# An antibody Fv against a DUF2293 protein from Stappiaceae

The target was a DUF2293 domain-containing protein from Stappiaceae. Its site comprised a cluster of helical segments, a short connecting loop and the C-terminal tail.

Target sequence: MTGFVTDVDPPAVLPEVMTGGTKRQKDMRKALRLLLPHIPMRDAEAILAASLAGHLRHLPPSLALWQATTSYVRHELTDYDTLLDDGYDRDAARFFVVDDMNTVLEGWGCKNRVSAEDDVIS

Starting Fv: VH: EVQLVESGGGLVQPGGSLRLSCAASGFTFSDYSMNWVRQAPGKGLEWVSWISYKGGKIYYADSVKGRFTISRDNAKNSLSLQMNSLRDEDTAVYYCARISYTEDSIGMDVWGQGTTVTVSS VL: DIQMTQSPSSVSASVGDRVTITCRASQGVSSYLAWYQQKPGKAPKFLIYAASNLQSGVPSRFSGSGSGTDFTLTISSLQPEDFATYYCLQLWSLPFTFGGGTKVEIK

Here is the predicted structure of the unmutated complex.
Amino acid sequence: MTGFVTDVDPPAVLPEVMTGGTKRQKDMRKALRLLLPHIPMRDAEAILAASLAGHLRHLPPSLALWQATTSYVRHELTDYDTLLDDGYDRDAARFFVVDDMNTVLEGWGCKNRVSAEDDVIS
Amino acid sequence: EVQLVESGGGLVQPGGSLRLSCAASGFTFSDYSMNWVRQAPGKGLEWVSWISYKGGKIYYADSVKGRFTISRDNAKNSLSLQMNSLRDEDTAVYYCARISYTEDSIGMDVWGQGTTVTVSS
Amino acid sequence: DIQMTQSPSSVSASVGDRVTITCRASQGVSSYLAWYQQKPGKAPKFLIYAASNLQSGVPSRFSGSGSGTDFTLTISSLQPEDFATYYCLQLWSLPFTFGGGTKVEIK
């Protein structure tokens, strides 16, 4: 049995995900281009792979994509993790990066925004 | 055999409360997100609420937000809908429905037969 | 929210007729569109998944087409047992939304 690595779901093989033929993979690829029309290819590949992860596969595609997008932007393209390491609580860190996240999203052509007023609790 | 069975419907006055239950059997309940869907007499289908397979995400239709609470108990293979502050317009048959996003099925693929809620003065 | 506009609201047709039912989404839903048949007093029956794929046991006279915003359910030769109400459902995003339904009546 050549089983998968259980700590990665699905395997982080970006070329296969970007070229794979499952219906969900193809639909998510199209949806990503509509949501994020100006996104650089590297970021698109990472977000696409994250959106197809096993823990998101039971979600509606739009929710899976949005969660993958916002998580990627927050962790990879803002100071969020640095703020947490510096001792800010999760709510404060989320608040401080909202404008930076929305600047990235705007630059990618996304019409959706993260709200500073989001009621996501610690 | 894959099966969903709703219970808990009945007659209630406006402002009252009811709790609906849905018993699942014949499949691994914890692998599936679940819905409540309702249908008022002579009307179309209306989606009411959705809960993710682990219970960590929950969404409601605007018409029931703040009054209804969806929950699940994966150890007991059960889905619930707590309905508070009931109104005449909540009168409907309530269905629980399993949803699938597999390669070979995308849809609410298993439905119960429904339980009737009547809200009447 | 994505609104599903289903038309016509009703149709009266003879056995053997071709019946066409449409759903239009206010936003793209890719192929995440399902069709259901419902007879009075019964739960909805799953007919078509992913816009165009027939569920097992569904007669081949049923077909679905479309992607994005415009979808069609076709019954190529109407039979007496096809008297029912038909619903589309988008499954792309929450909140999930049904079309308003199309009642198919046999003359």

Binder residues carry H: or L: for the heavy or light chain, numbered sequentially along each; unprefixed residues, such as histidine H58 and leucine L59, belong to the target. All structures and changes in binding were computed, not measured.

In the starting model, the Fv surrounded the target's H58 to L63 stretch with aromatic rings. H:W50, H:Y53, H:Y59 and H:Y101 came from the heavy chain, and L:Y32, L:W92 and L:F96 from the light chain, which also reached K23, D27 and A31. Each mutant was compared with the baseline, the best design up to that point.

## CDR-H3 and CDR-H2 around H58

In silico, H:I106L sharply lowered affinity for the target. This CDR-H3 isoleucine had no stable target contact, yet with leucine the Fv could not be placed reliably. Moving the side chain's branch point may have disturbed the loop's own packing, but the contacts offered no explanation. The starting design remained the baseline.

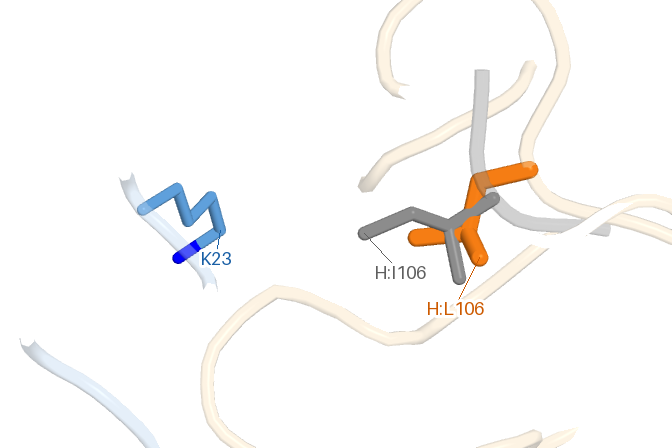
H:I106L is shown near K23, with the old side chain in gray, the new one in orange and the target in blue. These views use one predicted model apiece and draw its polar contacts as dashes; some don't hold up in repeat predictions, and the text doesn't count them.

When the binder took on H:S52Y and H:S105T together, its predicted engagement was enhanced. In CDR-H2, H:S52 had only grazed L59, whereas the tyrosine lay against it and hydrogen-bonded to the backbone of H55. Neither serine nor threonine at H:105, in CDR-H3, made a lasting contact. The tyrosine's longer reach was the more visible explanation, but neither substitution was tested alone. Both entered the baseline.

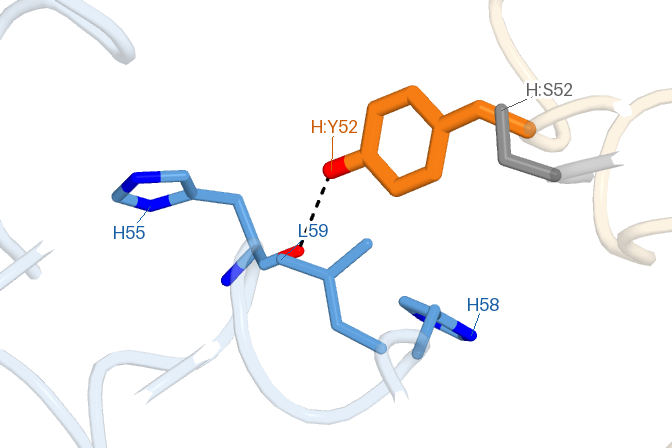
H:S52Y is shown with target residues H55, H58 and L59.

Next came H:T102I, and computed affinity improved. The CDR-H3 threonine had made no persistent contact, while isoleucine rested against H58. Replacing the hydroxyl with an ethyl group keeps the beta branch and extends the nonpolar surface, which plausibly suited the histidine ring. The substitution was carried forward.

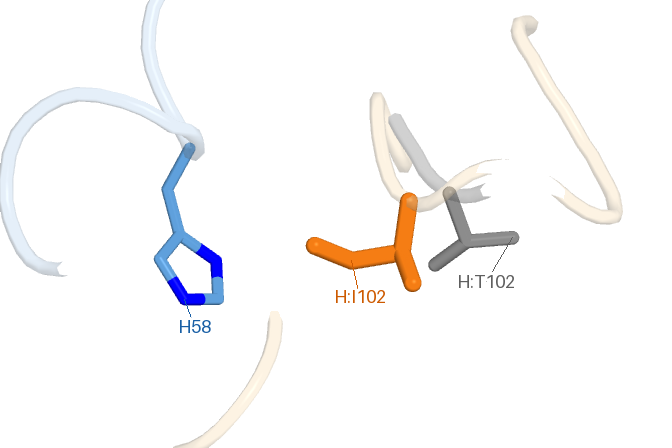
H:T102I is shown with target residue H58.

Modelled on this baseline, H:I106L lowered affinity. Neither side chain engaged the target steadily, but L:W92 lost its packing against S62. That suggested an indirect effect on how the Fv sat, and the isoleucine stayed.

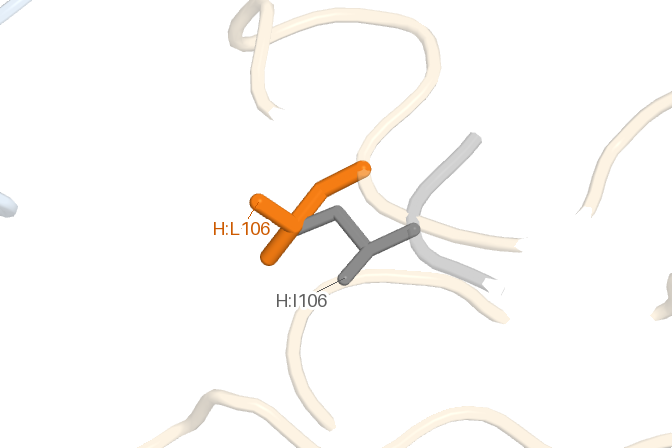
H:I106L is shown with no target residue near enough to draw.

## The aromatic rings around L59, P60 and P61

With H:Y52R and H:Y101R together, engagement was predicted to be severely impaired. H:Y52 had held H55 and L59, and H:Y101 in CDR-H3 had covered L59, P60 and P61; the mutant had no dependable binding pose. Two flexible cations were probably poor replacements for rings on so nonpolar a surface, though their effects could not be separated. Neither was kept.

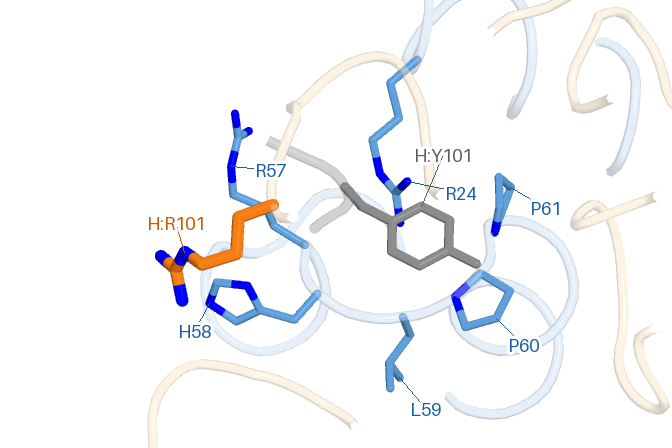
H:Y101R is shown with target residues R24, R57, H58, L59, P60 and P61.

The single substitution H:Y101D followed, and computed affinity worsened greatly. Aspartate touched H58 and hydrogen-bonded to it, but gave up the tyrosine's contacts with L59, P60 and P61, while H:I102 lost H58. One hydrogen bond apparently could not repay the lost packing, and the baseline stood.

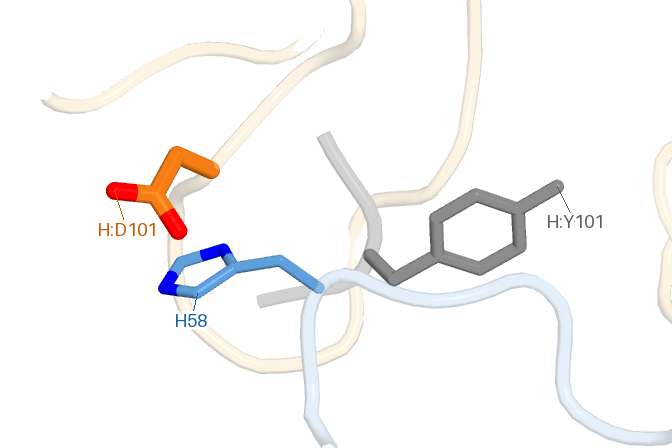
H:Y101D is shown beside H58, with the old binder overlaid on the new pose.

In the calculations, pairing H:Y53F with L:F96Y reduced affinity steeply. H:Y53 in CDR-H2 had leaned on H58, and L:F96 in CDR-L3 on P60, but the mutant's placement was too uncertain to read contacts from. Removing one hydroxyl might have cost a polar interaction, or adding the other might have crowded the proline. The cause remained unresolved, and both were dropped.

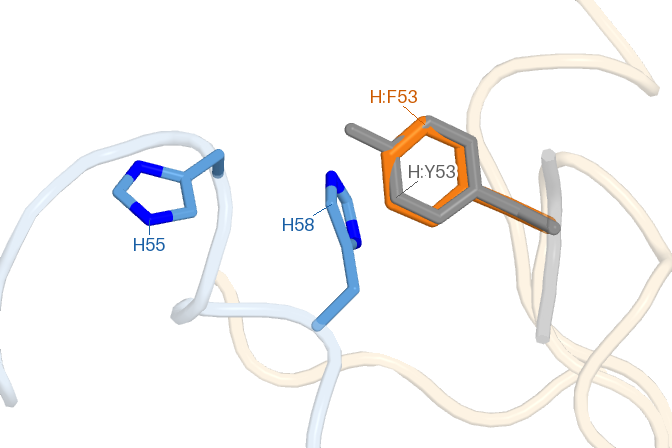
H:Y53F is shown with target residues H55 and H58.

## CDR-H2 and the target's tail

Once the binder carried H:K57L, its expected engagement was stronger. The lysine had lain against L59, whereas leucine met I121 in the tail. H:Y101 also gained H58, although L:Y32 lost its packing with D27 and L:W92 with S62. Matching two aliphatic side chains, and removing a charge from a greasy neighbourhood, may have outweighed those losses. This mutant became the baseline.

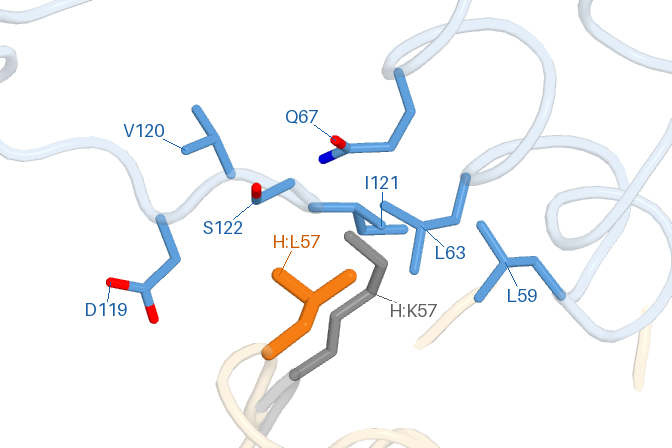
H:K57L is shown with L59, L63, Q67 and the target's tail from D119 to S122.

## Along CDR-H3

H:Y101D was tried in this background, and predicted affinity was far worse. The tyrosine now spanned H58, L59, P60 and P61, while aspartate merely brushed H58. A short carboxylate seemed unable to replace the broad face that a ring offers to prolines, so tyrosine was retained.

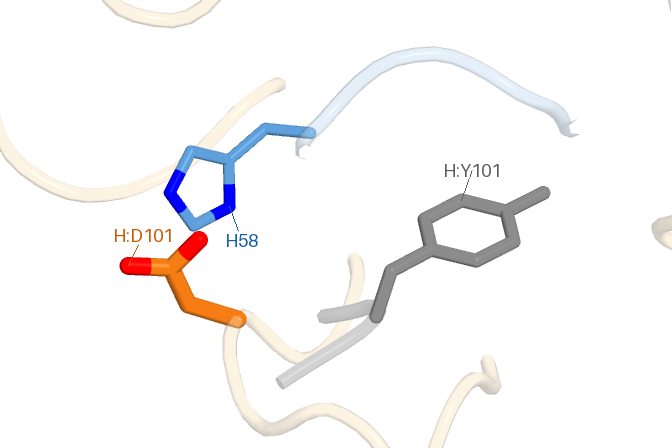
H:Y101D is shown near H58, with the previous binder superposed on the new pose.

In silico, adding H:I106L to the same baseline weakened binding. Neither residue had a stable target contact, so the interface gave no reason. Losses in three backgrounds suggested that the loop's shape depended on isoleucine, which was kept.

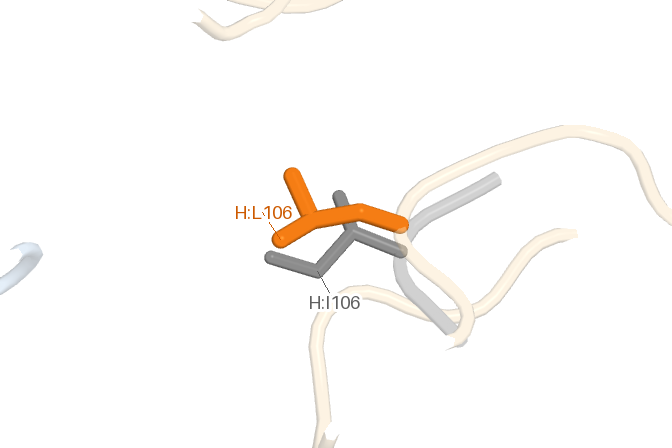
H:I106L is shown without target residues, none being close enough.

When the binder took on H:E103D, its modelled engagement was enhanced. The glutamate had touched T22 and hydrogen-bonded to the K23 backbone in the starting design, but by now it had no steady contact, and aspartate made none either. The shorter side chain may have helped order the loop while keeping its charge, though no contact accounted for the gain. Aspartate joined the baseline.

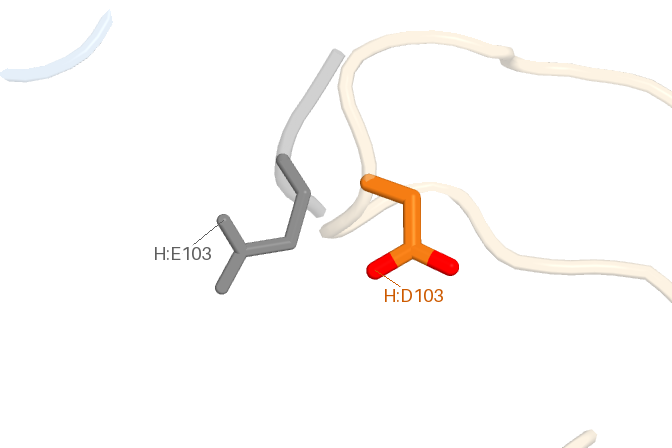
H:E103D is shown with no target residue within drawing distance.

Then came H:Y101E, for which computed affinity fell heavily. Glutamate kept the contact with H58 but left L59, P60 and P61. Its extra methylene did not rescue what aspartate had lost, consistent with a need for broad nonpolar coverage. It was set aside.

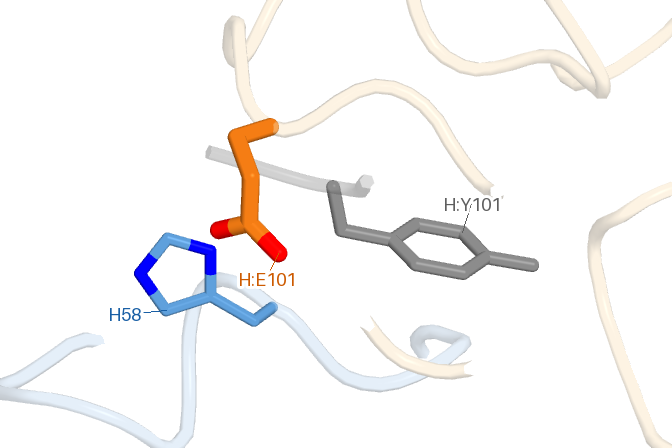
H:Y101E is shown beside H58, with the old binder laid over the new pose.

## CDR-L1 and the helix bearing D27

In the model, L:S30R greatly lowered affinity. Serine had hydrogen-bonded to D27, whereas arginine only rested against it. Opposite charges might suggest a salt bridge, but none appeared, perhaps because arginine was too long for a gap that suited a hydroxyl. Serine stayed.

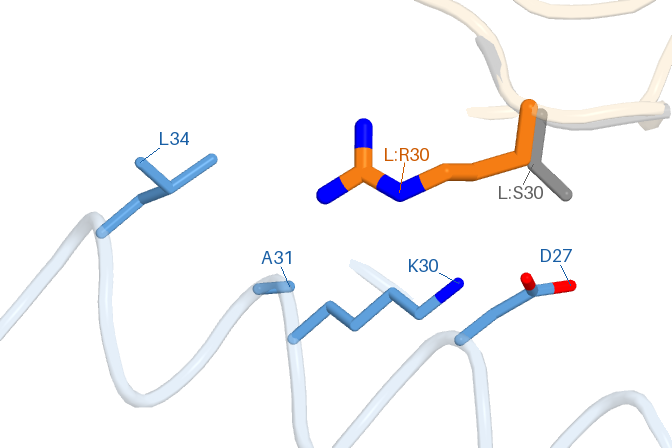
L:S30R is shown with target residues D27, K30, A31 and L34.

With L:Y32E, engagement was expected to be badly impaired. Glutamate preserved the tyrosine's contact with P61 but brought a negative charge close to D27. L:S31 gained packing against K23, while H:W50 lost L63. Repulsion and the missing ring were both plausible causes, and the baseline was unchanged.

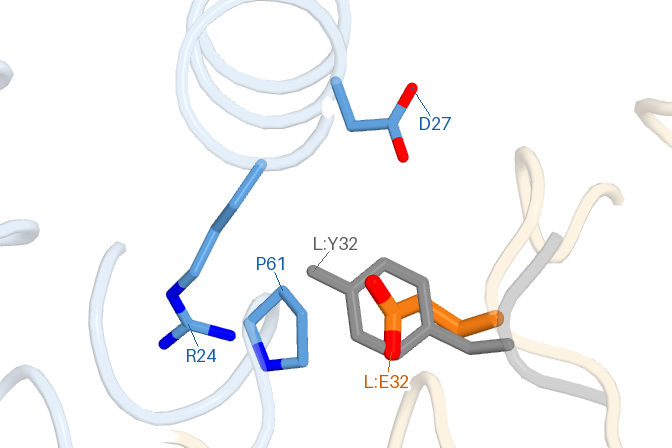
L:Y32E is shown with target residues R24, D27 and P61.

## CDR-H3 over the proline pair

For H:Y101N, predicted affinity worsened markedly. Asparagine touched and hydrogen-bonded to H58 but abandoned L59, P60 and P61. H:W50 lost L63 and H:I102 lost H58, although L:Y32 regained D27. Since a neutral residue also fared poorly, lost ring packing explained this position better than charge alone. The mutant was not kept.

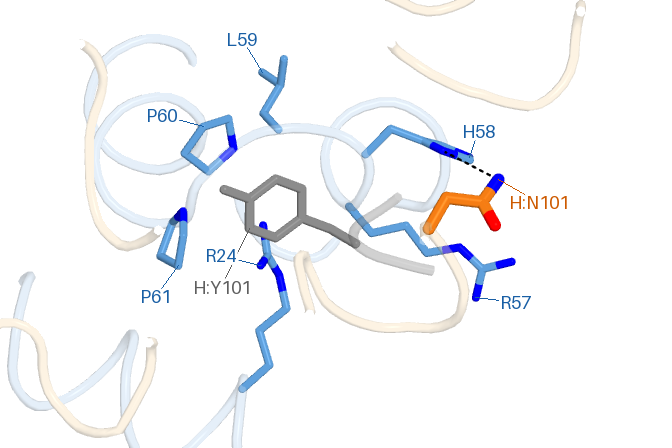
H:Y101N is shown with target residues R24, R57, H58, L59, P60 and P61.

## The whole interface

The best design carried H:S52Y, H:K57L, H:T102I, H:E103D and H:S105T, with the light chain unchanged. It was predicted to bind far better than the start, and its interface was modelled with confidence.

Final Fv: VH: EVQLVESGGGLVQPGGSLRLSCAASGFTFSDYSMNWVRQAPGKGLEWVSWIYYKGGLIYYADSVKGRFTISRDNAKNSLSLQMNSLRDEDTAVYYCARISYIDDTIGMDVWGQGTTVTVSS VL: DIQMTQSPSSVSASVGDRVTITCRASQGVSSYLAWYQQKPGKAPKFLIYAASNLQSGVPSRFSGSGSGTDFTLTISSLQPEDFATYYCLQLWSLPFTFGGGTKVEIK

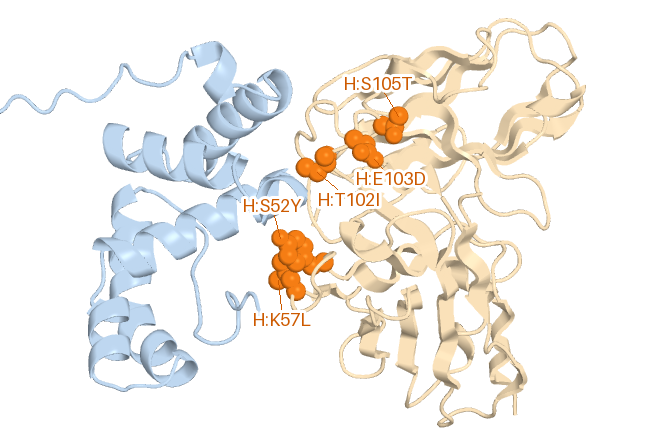
The final complex is shown with the target in pale blue, the binder in pale orange and the side chains that differ from the start as orange spheres.

The predictions favored aromatic and aliphatic cover over the target's H58 to L63 stretch. The clearest preference was for the ring of H:Y101, lying across H58 to P61. Aliphatic side chains were favored at the edges, with H:I102 finally touching R57 and H58, and H:L57 meeting I121. H:Y52 bridged H55 and L59, though its benefit was seen only alongside H:T105. H:W50, H:Y53, H:Y59, L:L94 and L:F96 completed the cover, and L:W92 added hydrogen bonds to S62, but none of these was tested alone.

Near D27, the models preferred a small hydrogen-bond donor at L:30 and an uncharged ring at L:32. Within CDR-H3 they preferred aspartate at H:103 and isoleucine at H:106, although neither held the target directly. They argued against trading the H:101 ring for an acid or a small amide, even one that gained a hydrogen bond, and against arginine at L:30, an acid beside D27, or leucine at H:106.